Side-chain replacements in a minibinder against 2-amino-4-ketopentanoate thiolase

The target was the alpha subunit of 2-amino-4-ketopentanoate thiolase from Acetoanaerobium sticklandii.

Target sequence: MAKKGDWVLIHKIVLSPEERAPQVPDDTKKVPLEMWIKGYLNEDAQIGDQVSITTRTKRVEEGKLLEVNPYYTHDFGKFVPELLKISEQVREITFGGEGNE

Starting binder: GPEEEKVEQLIKDVLEDFRYGTKVNLPENLYVSPEYAKKLTKDIRRIARKEVNGKKLSKAEIDLFLYSFGALAKWLEENQ

Predicted structure:
């Protein structure tokens, strides 16, 4: 039994292969778009249930409950200063030139 | 302006979620060049602007949005 507020992992299929965008790579078009999301469980549930979660950034997502108390990612699990560096890198890529878009 | 602030905030929120374990399936051998990273960022920004303005996203736009975040997150991980 998973409890409301538990840190959990959910999974969903977002798109079938037939729905994939022409702009994604050919190998990517051959498989469904799948998404794994971690967040806080919005209601008590059991593993395998379709559930709703709220992410750390307060977005609501839905999917099948796979795991309770999954490991926090170690690839990006550094402090807030590292998050700021990544955001700055995205800003530089996104806004590198001044003027219009 | 307020629109650009909302766009930037949405992008930051989604990237933070990807850092904390959100992911999408990607090809095993996907390579993201600096030029490709720029394209991914432009697509993310274009679609984020539609989202913050309350416009409905097509399935192709949803795909490109999530795929681009996944690929960009891979690029950022590899260039640390």
């Amino acid at each position: 039994m998973a409890k409301k507020g538990d840190w959990v992992l959910i999974h969903k299929i977002v798109l079938s292969p037939e729905e994939r965008a022409p702009q994604v790579p050919d190998d990517t078009k051959k498989v469904p778009l799948e998404m794994w999301i971690k967040g806080y469980l919005n209601e008590d549930a059991q593993i395998g249930d379709q559930v709703s979660i709220t992410t750390r950034t307060k977005r609501v997502e839905e999917g099948k409950l796979l795991e309770v108390n999954p490991y926090y990612t170690h690839d990006f699990g550094k402090f807030v200063p590292e998050l700021l560096k990544i955001s700055e890198q995205v800003r530089e890529i996104t806004f590198g030139g001044e003027g219009n878009e | 302006g307020p629109e650009e602030e909302k766009v930037e905030q949405l992008i930051k929120d989604v990237l933070e979620d990807f850092r904390y374990g959100t992911k999408v399936n990607l090809p095993e051998n996907l390579y993201v060049s600096p030029e490709y990273a720029k394209k991914l960022t432009k697509d993310i920004r274009r679609i984020a602007r539609k989202e913050v303005n309350g416009k409905k996203l097509s399935k192709a736009e949803i795909d490109l949005f999530l795929y681009s975040f996944g690929a960009l997150a891979k690029w950022l991980e590899e260039n640390q």

All structures and binding changes described here were predicted by computation, and none was measured.

1. With A71V, the predicted binding outlook was favorable. Neither alanine nor valine at this helix 3 position made steady contact with the target. Elsewhere, binder V14 settled against target R59, while binder E16 lost its salt bridge to target R56. The contacts did not explain the gain, but this variant became the working design.

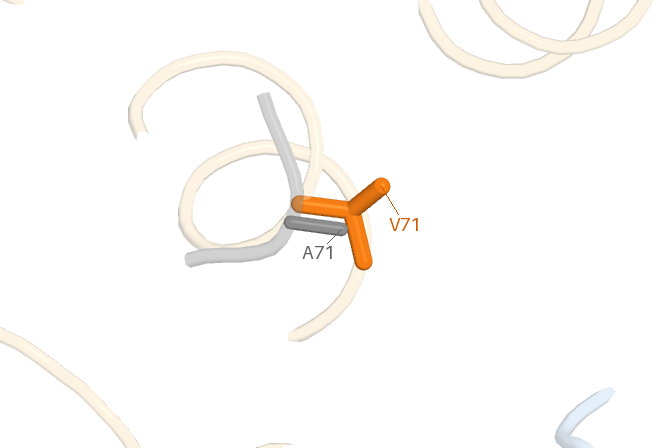
A71V, with the old side chain in gray and the new in orange; target residues, otherwise blue, are too distant to appear. Here and below, any dashes link polar atoms that lie close in one sampled model; only those that persist from model to model count as bonds in the text.

2. Modelling placed Y20D with Y67K below the working design. In helix 1, the aspartate formed a salt bridge with target R56 and hydrogen bonds with target T73 and H74, but gave up target L83. In helix 3, lysine lost the tyrosine's packing against target V24, P25 and T28. The binder shifted, and its A60, D63 and L64 lost packing too. Removing the ring at 67 may have loosened that helix, though neither replacement was tested alone. Both were dropped.

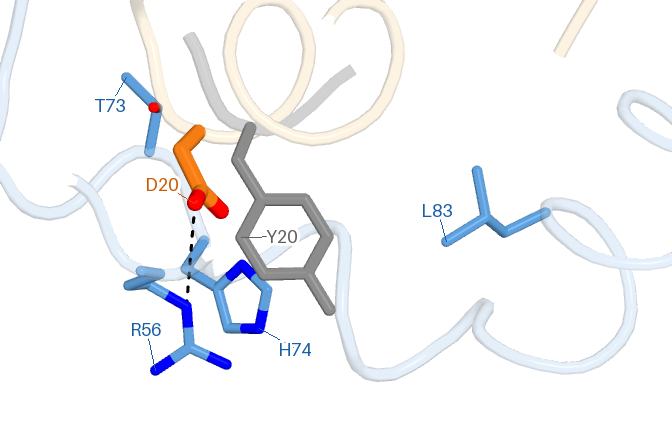
Y20D with target R56, T73, H74 and L83.

3. The binder bearing T22Y and K59R was predicted to engage the target about as tightly as the working design. The loop tyrosine kept threonine's contact with target I37, reached target M35 and T55, and hydrogen-bonded to target E61. Arginine in helix 3 still lay against target L15 and E19, adding a salt bridge to the latter. However, the binder moved and its D17 lost a hydrogen bond to target T55, perhaps offsetting these additions. Neither replacement was kept.

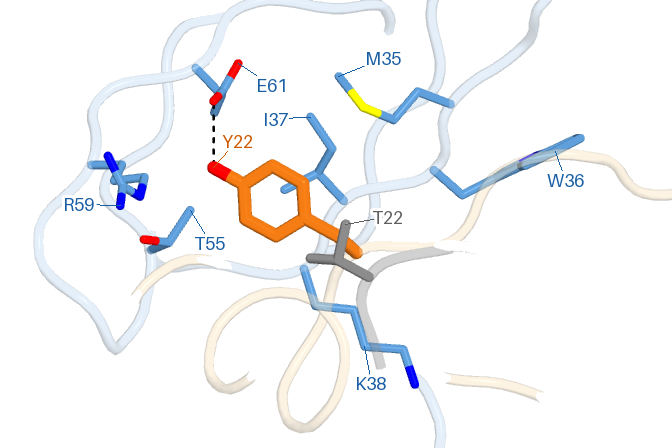
T22Y among target residues including M35, I37, T55 and E61.

4. Once K23H was made, the computed interaction was essentially preserved. Both residues rested on target W36 and paired with it through a backbone hydrogen bond, which needs no particular side chain. The loop histidine also hydrogen-bonded to target H74, without evident benefit, so lysine stayed.

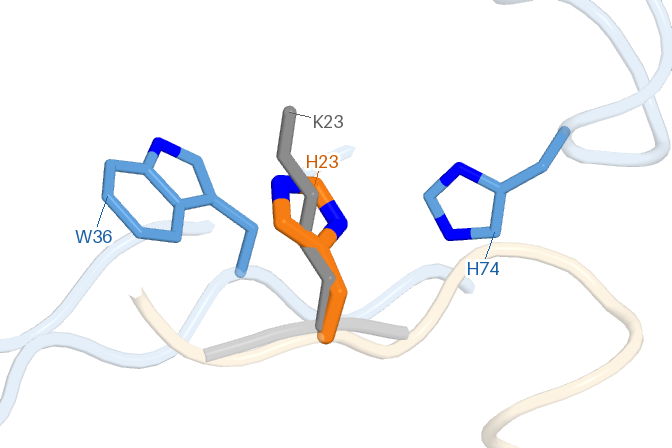
K23H beside target W36 and H74.

5. D13A with N25S was a predicted loss for binding. Alanine in helix 1 still touched target T57 and added a backbone hydrogen bond to it. In the loop, serine retained the hydrogen bonds to the backbone of target P32 and E34, but lost asparagine's packing against target E34 and W36. Binder T22 and K23 lost packing as well, suggesting a less snug loop, although D13A could have contributed. The pair was discarded.

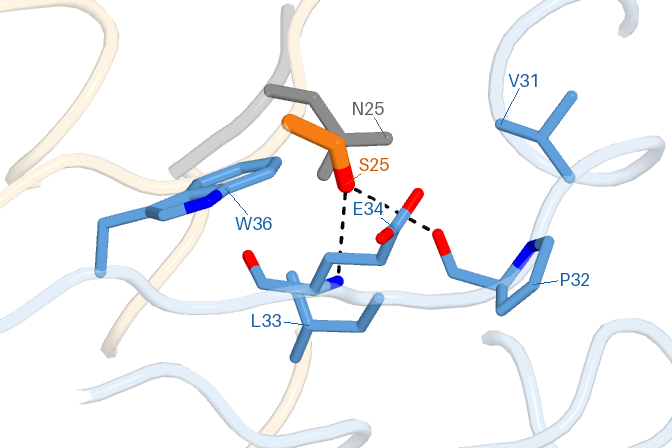
N25S with target V31, P32, L33, E34 and W36.

6. For A60Y with I62Y, both in helix 3, the modelled outlook was neutral. Alanine had touched only target A21, whereas tyrosine spread across target E19 through P22. At 62, a glancing contact with target V14 became fuller packing. Covering more of this surface apparently added little, and the working design stood.

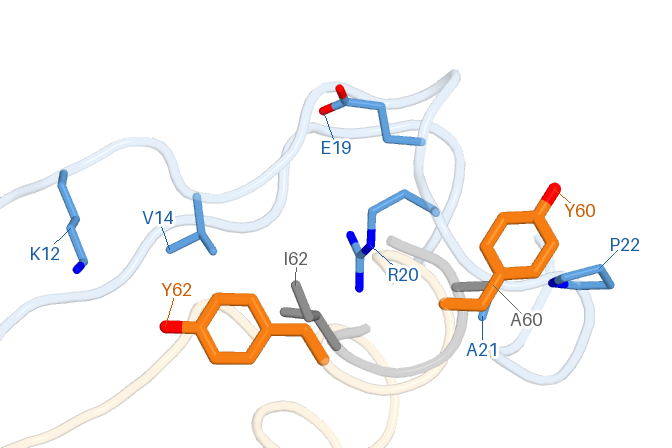
A60Y and I62Y near target V14 and E19 through P22.

7. The calculation put G1S with V14W above the working design. The binder's first residue made no lasting target contact in either form. In helix 1, tryptophan kept valine's contact with target R59 and extended to target M35, while binder E16 regained its salt bridge to target R56. A broad indole suits methionine and arginine neighbors, making it a plausible contributor, but its effect was not isolated. Both replacements were carried forward.

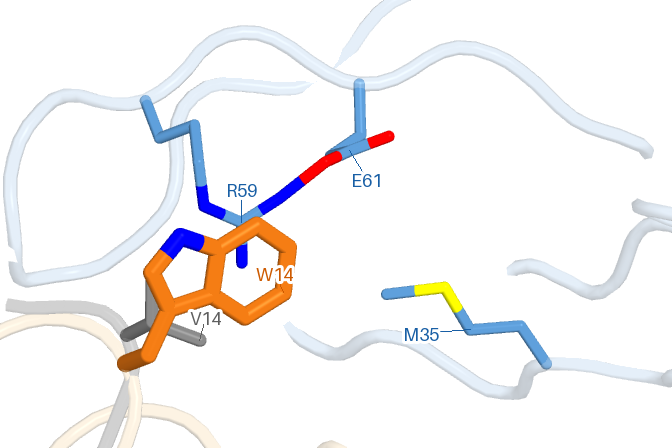
V14W with target M35, R59 and E61.

8. The binder carrying W14R was expected to hold the target about as tightly as the working design. Arginine gave up the packing against target M35 and R59 and brought a positive charge near the latter. The contacts did not explain this tolerance, which cautions against crediting the previous gain to the indole specifically. Tryptophan was retained.

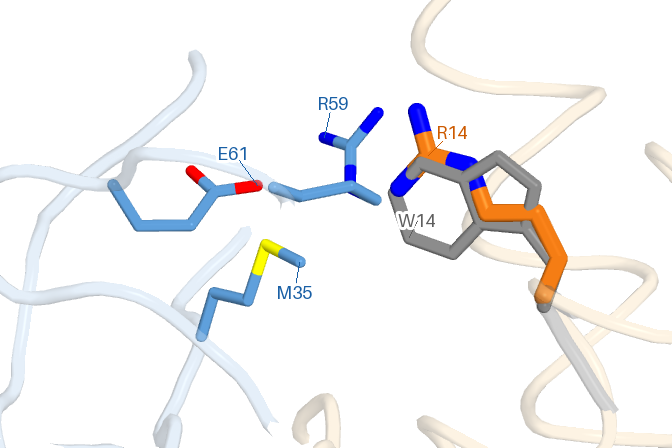
W14R near target M35, R59 and E61, with the old binder superposed on the new pose.

9. With Y20K and K23H in place, predicted binding was maintained. Lysine at 20 exchanged packing on target R56 for a potentially repulsive approach to it, but touched target F79 and formed hydrogen bonds with target K38 and Y72, possibly in compensation. Histidine preserved the loop's contacts with target W36. This variant was set aside.

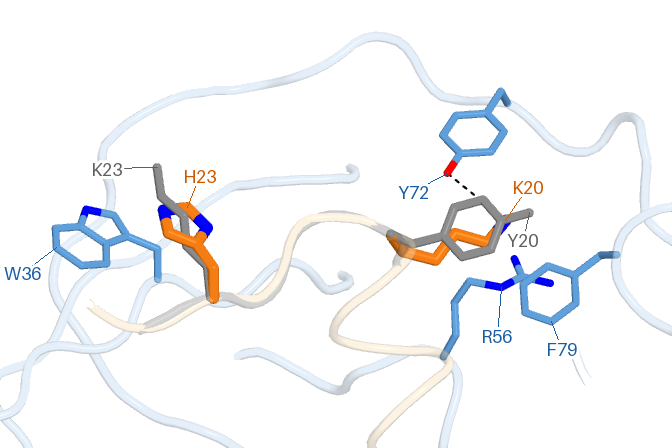
Y20K and K23H with target W36, R56, Y72 and F79, the old binder overlaid on the new pose.

10. R19Q was binding-neutral in the model. This helix 1 arginine had only grazed target H74 and F79, whereas glutamine lay against target K78 and hydrogen-bonded to its backbone. Meanwhile, binder W14 parted from target M35, and binder E16 lost its salt bridge. The exchange seemed even, and arginine remained.

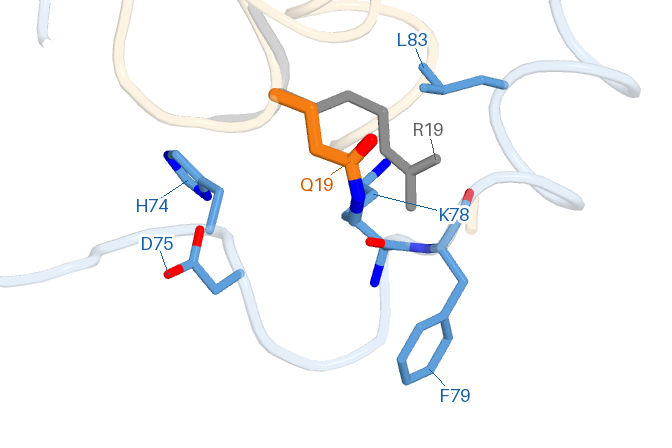
R19Q near target H74, K78 and F79, with the old binder superposed on the new pose.

11. The predicted outlook for Y20Q with K23R was little changed. Glutamine packed against target R56, as tyrosine had, and also reached target F79. Arginine at 23 kept both the backbone bond and the packing with target W36. Preserving those contacts probably made the pair tolerable, but it was not adopted.

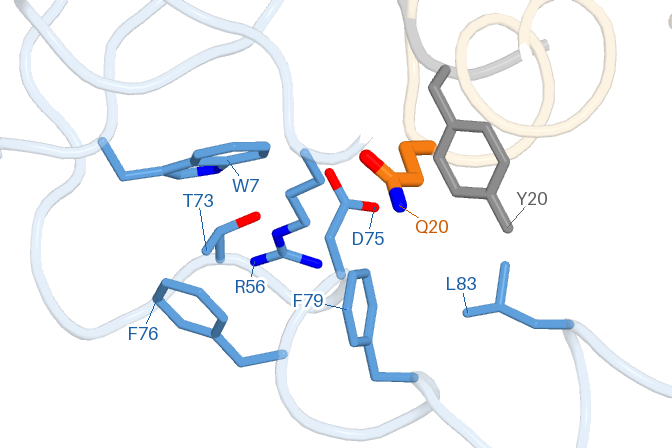
Y20Q among target residues including R56, F79 and L83.

12. G21H with Y67W was computed to be level with the working design. The loop glycine had scarcely met the target, whereas histidine contacted target W7, R56, Y72 and H74 and paired with the backbone of target K38. Tryptophan at 67 held target V24 and P25 but lost T28. Set beside the lysine in variant 2, this suggested that a ring suits that nonpolar patch. Neither replacement was kept.

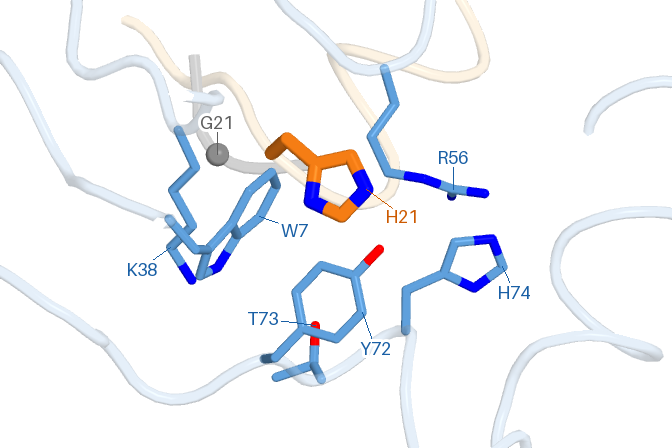
G21H with target W7, K38, R56, Y72, T73 and H74.

13. The binder bearing K23H and W75Y was predicted to engage the target slightly more tightly than the working design. Histidine reproduced lysine's contacts with target W36, and neither aromatic residue at 75, in helix 3, touched the target consistently. K23H alone had been neutral on an earlier background, hinting at W75Y or the combination, but the contacts offered no explanation. Both joined the working design.

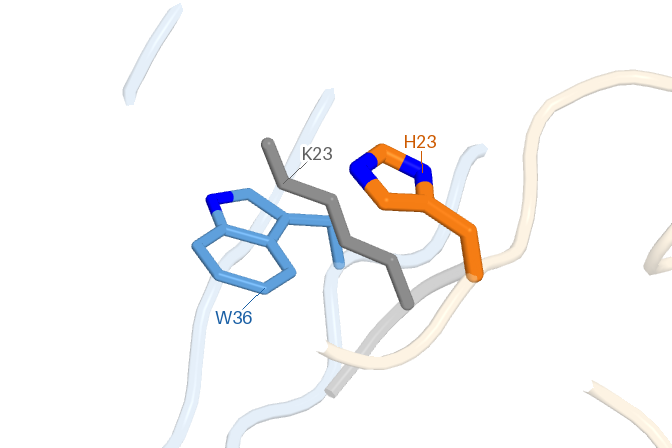
K23H against target W36.

14. After E77L, the modelled interaction remained much as before. Glutamate at this helix 3 position had brushed target D75, and leucine merely brushed target I86. The site was probably too peripheral for a hydrophobic side chain to help, so glutamate stayed.

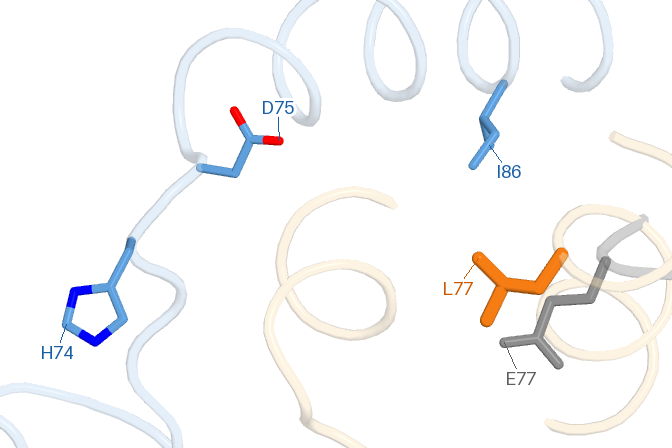
E77L near target H74, D75 and I86.

The best design was variant 13, carrying G1S, V14W, K23H, A71V and W75Y. It was predicted to bind far better than the starting binder, with a confidently modelled interface.

Final binder: SPEEEKVEQLIKDWLEDFRYGTHVNLPENLYVSPEYAKKLTKDIRRIARKEVNGKKLSKAEIDLFLYSFGVLAKYLEENQ

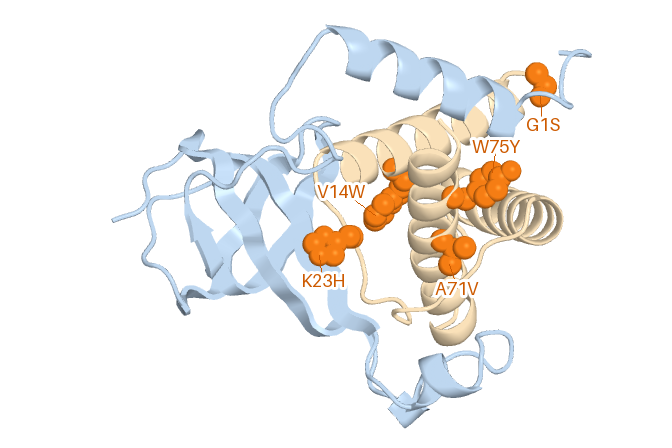
The final complex, with the target in pale blue, the binder in pale orange and the replaced side chains as orange spheres.

The predictions favored a binder that preserved its hold through helix 1, the following loop and helix 3. In helix 1, acidic E16 and D17 met target R56 and R59, while nonpolar I11 and L15 covered target F95 and V90. In helix 3, D63 paired with target R20, and either basic residue at 59 could pair with target E19. Binder V24 and L66 supplied hydrophobic packing against target L33 and M35. Apart from 59, these positions were never varied, so their preferences are inferred from the structure alone.

The variants pointed toward an aromatic residue at binder 67 against target V24 and P25, asparagine at binder 25, and backbone pairing between binder 23 and target W36. Binder positions 14, 20 and 23 accepted varied chemistry. The changes to avoid, by these predictions, were Y20D with Y67K and D13A with N25S, both of which stripped away existing packing. Extra contacts often brought no advantage, and every predicted gain included a replacement with no steady target contact, so positions outside the interface also deserve testing.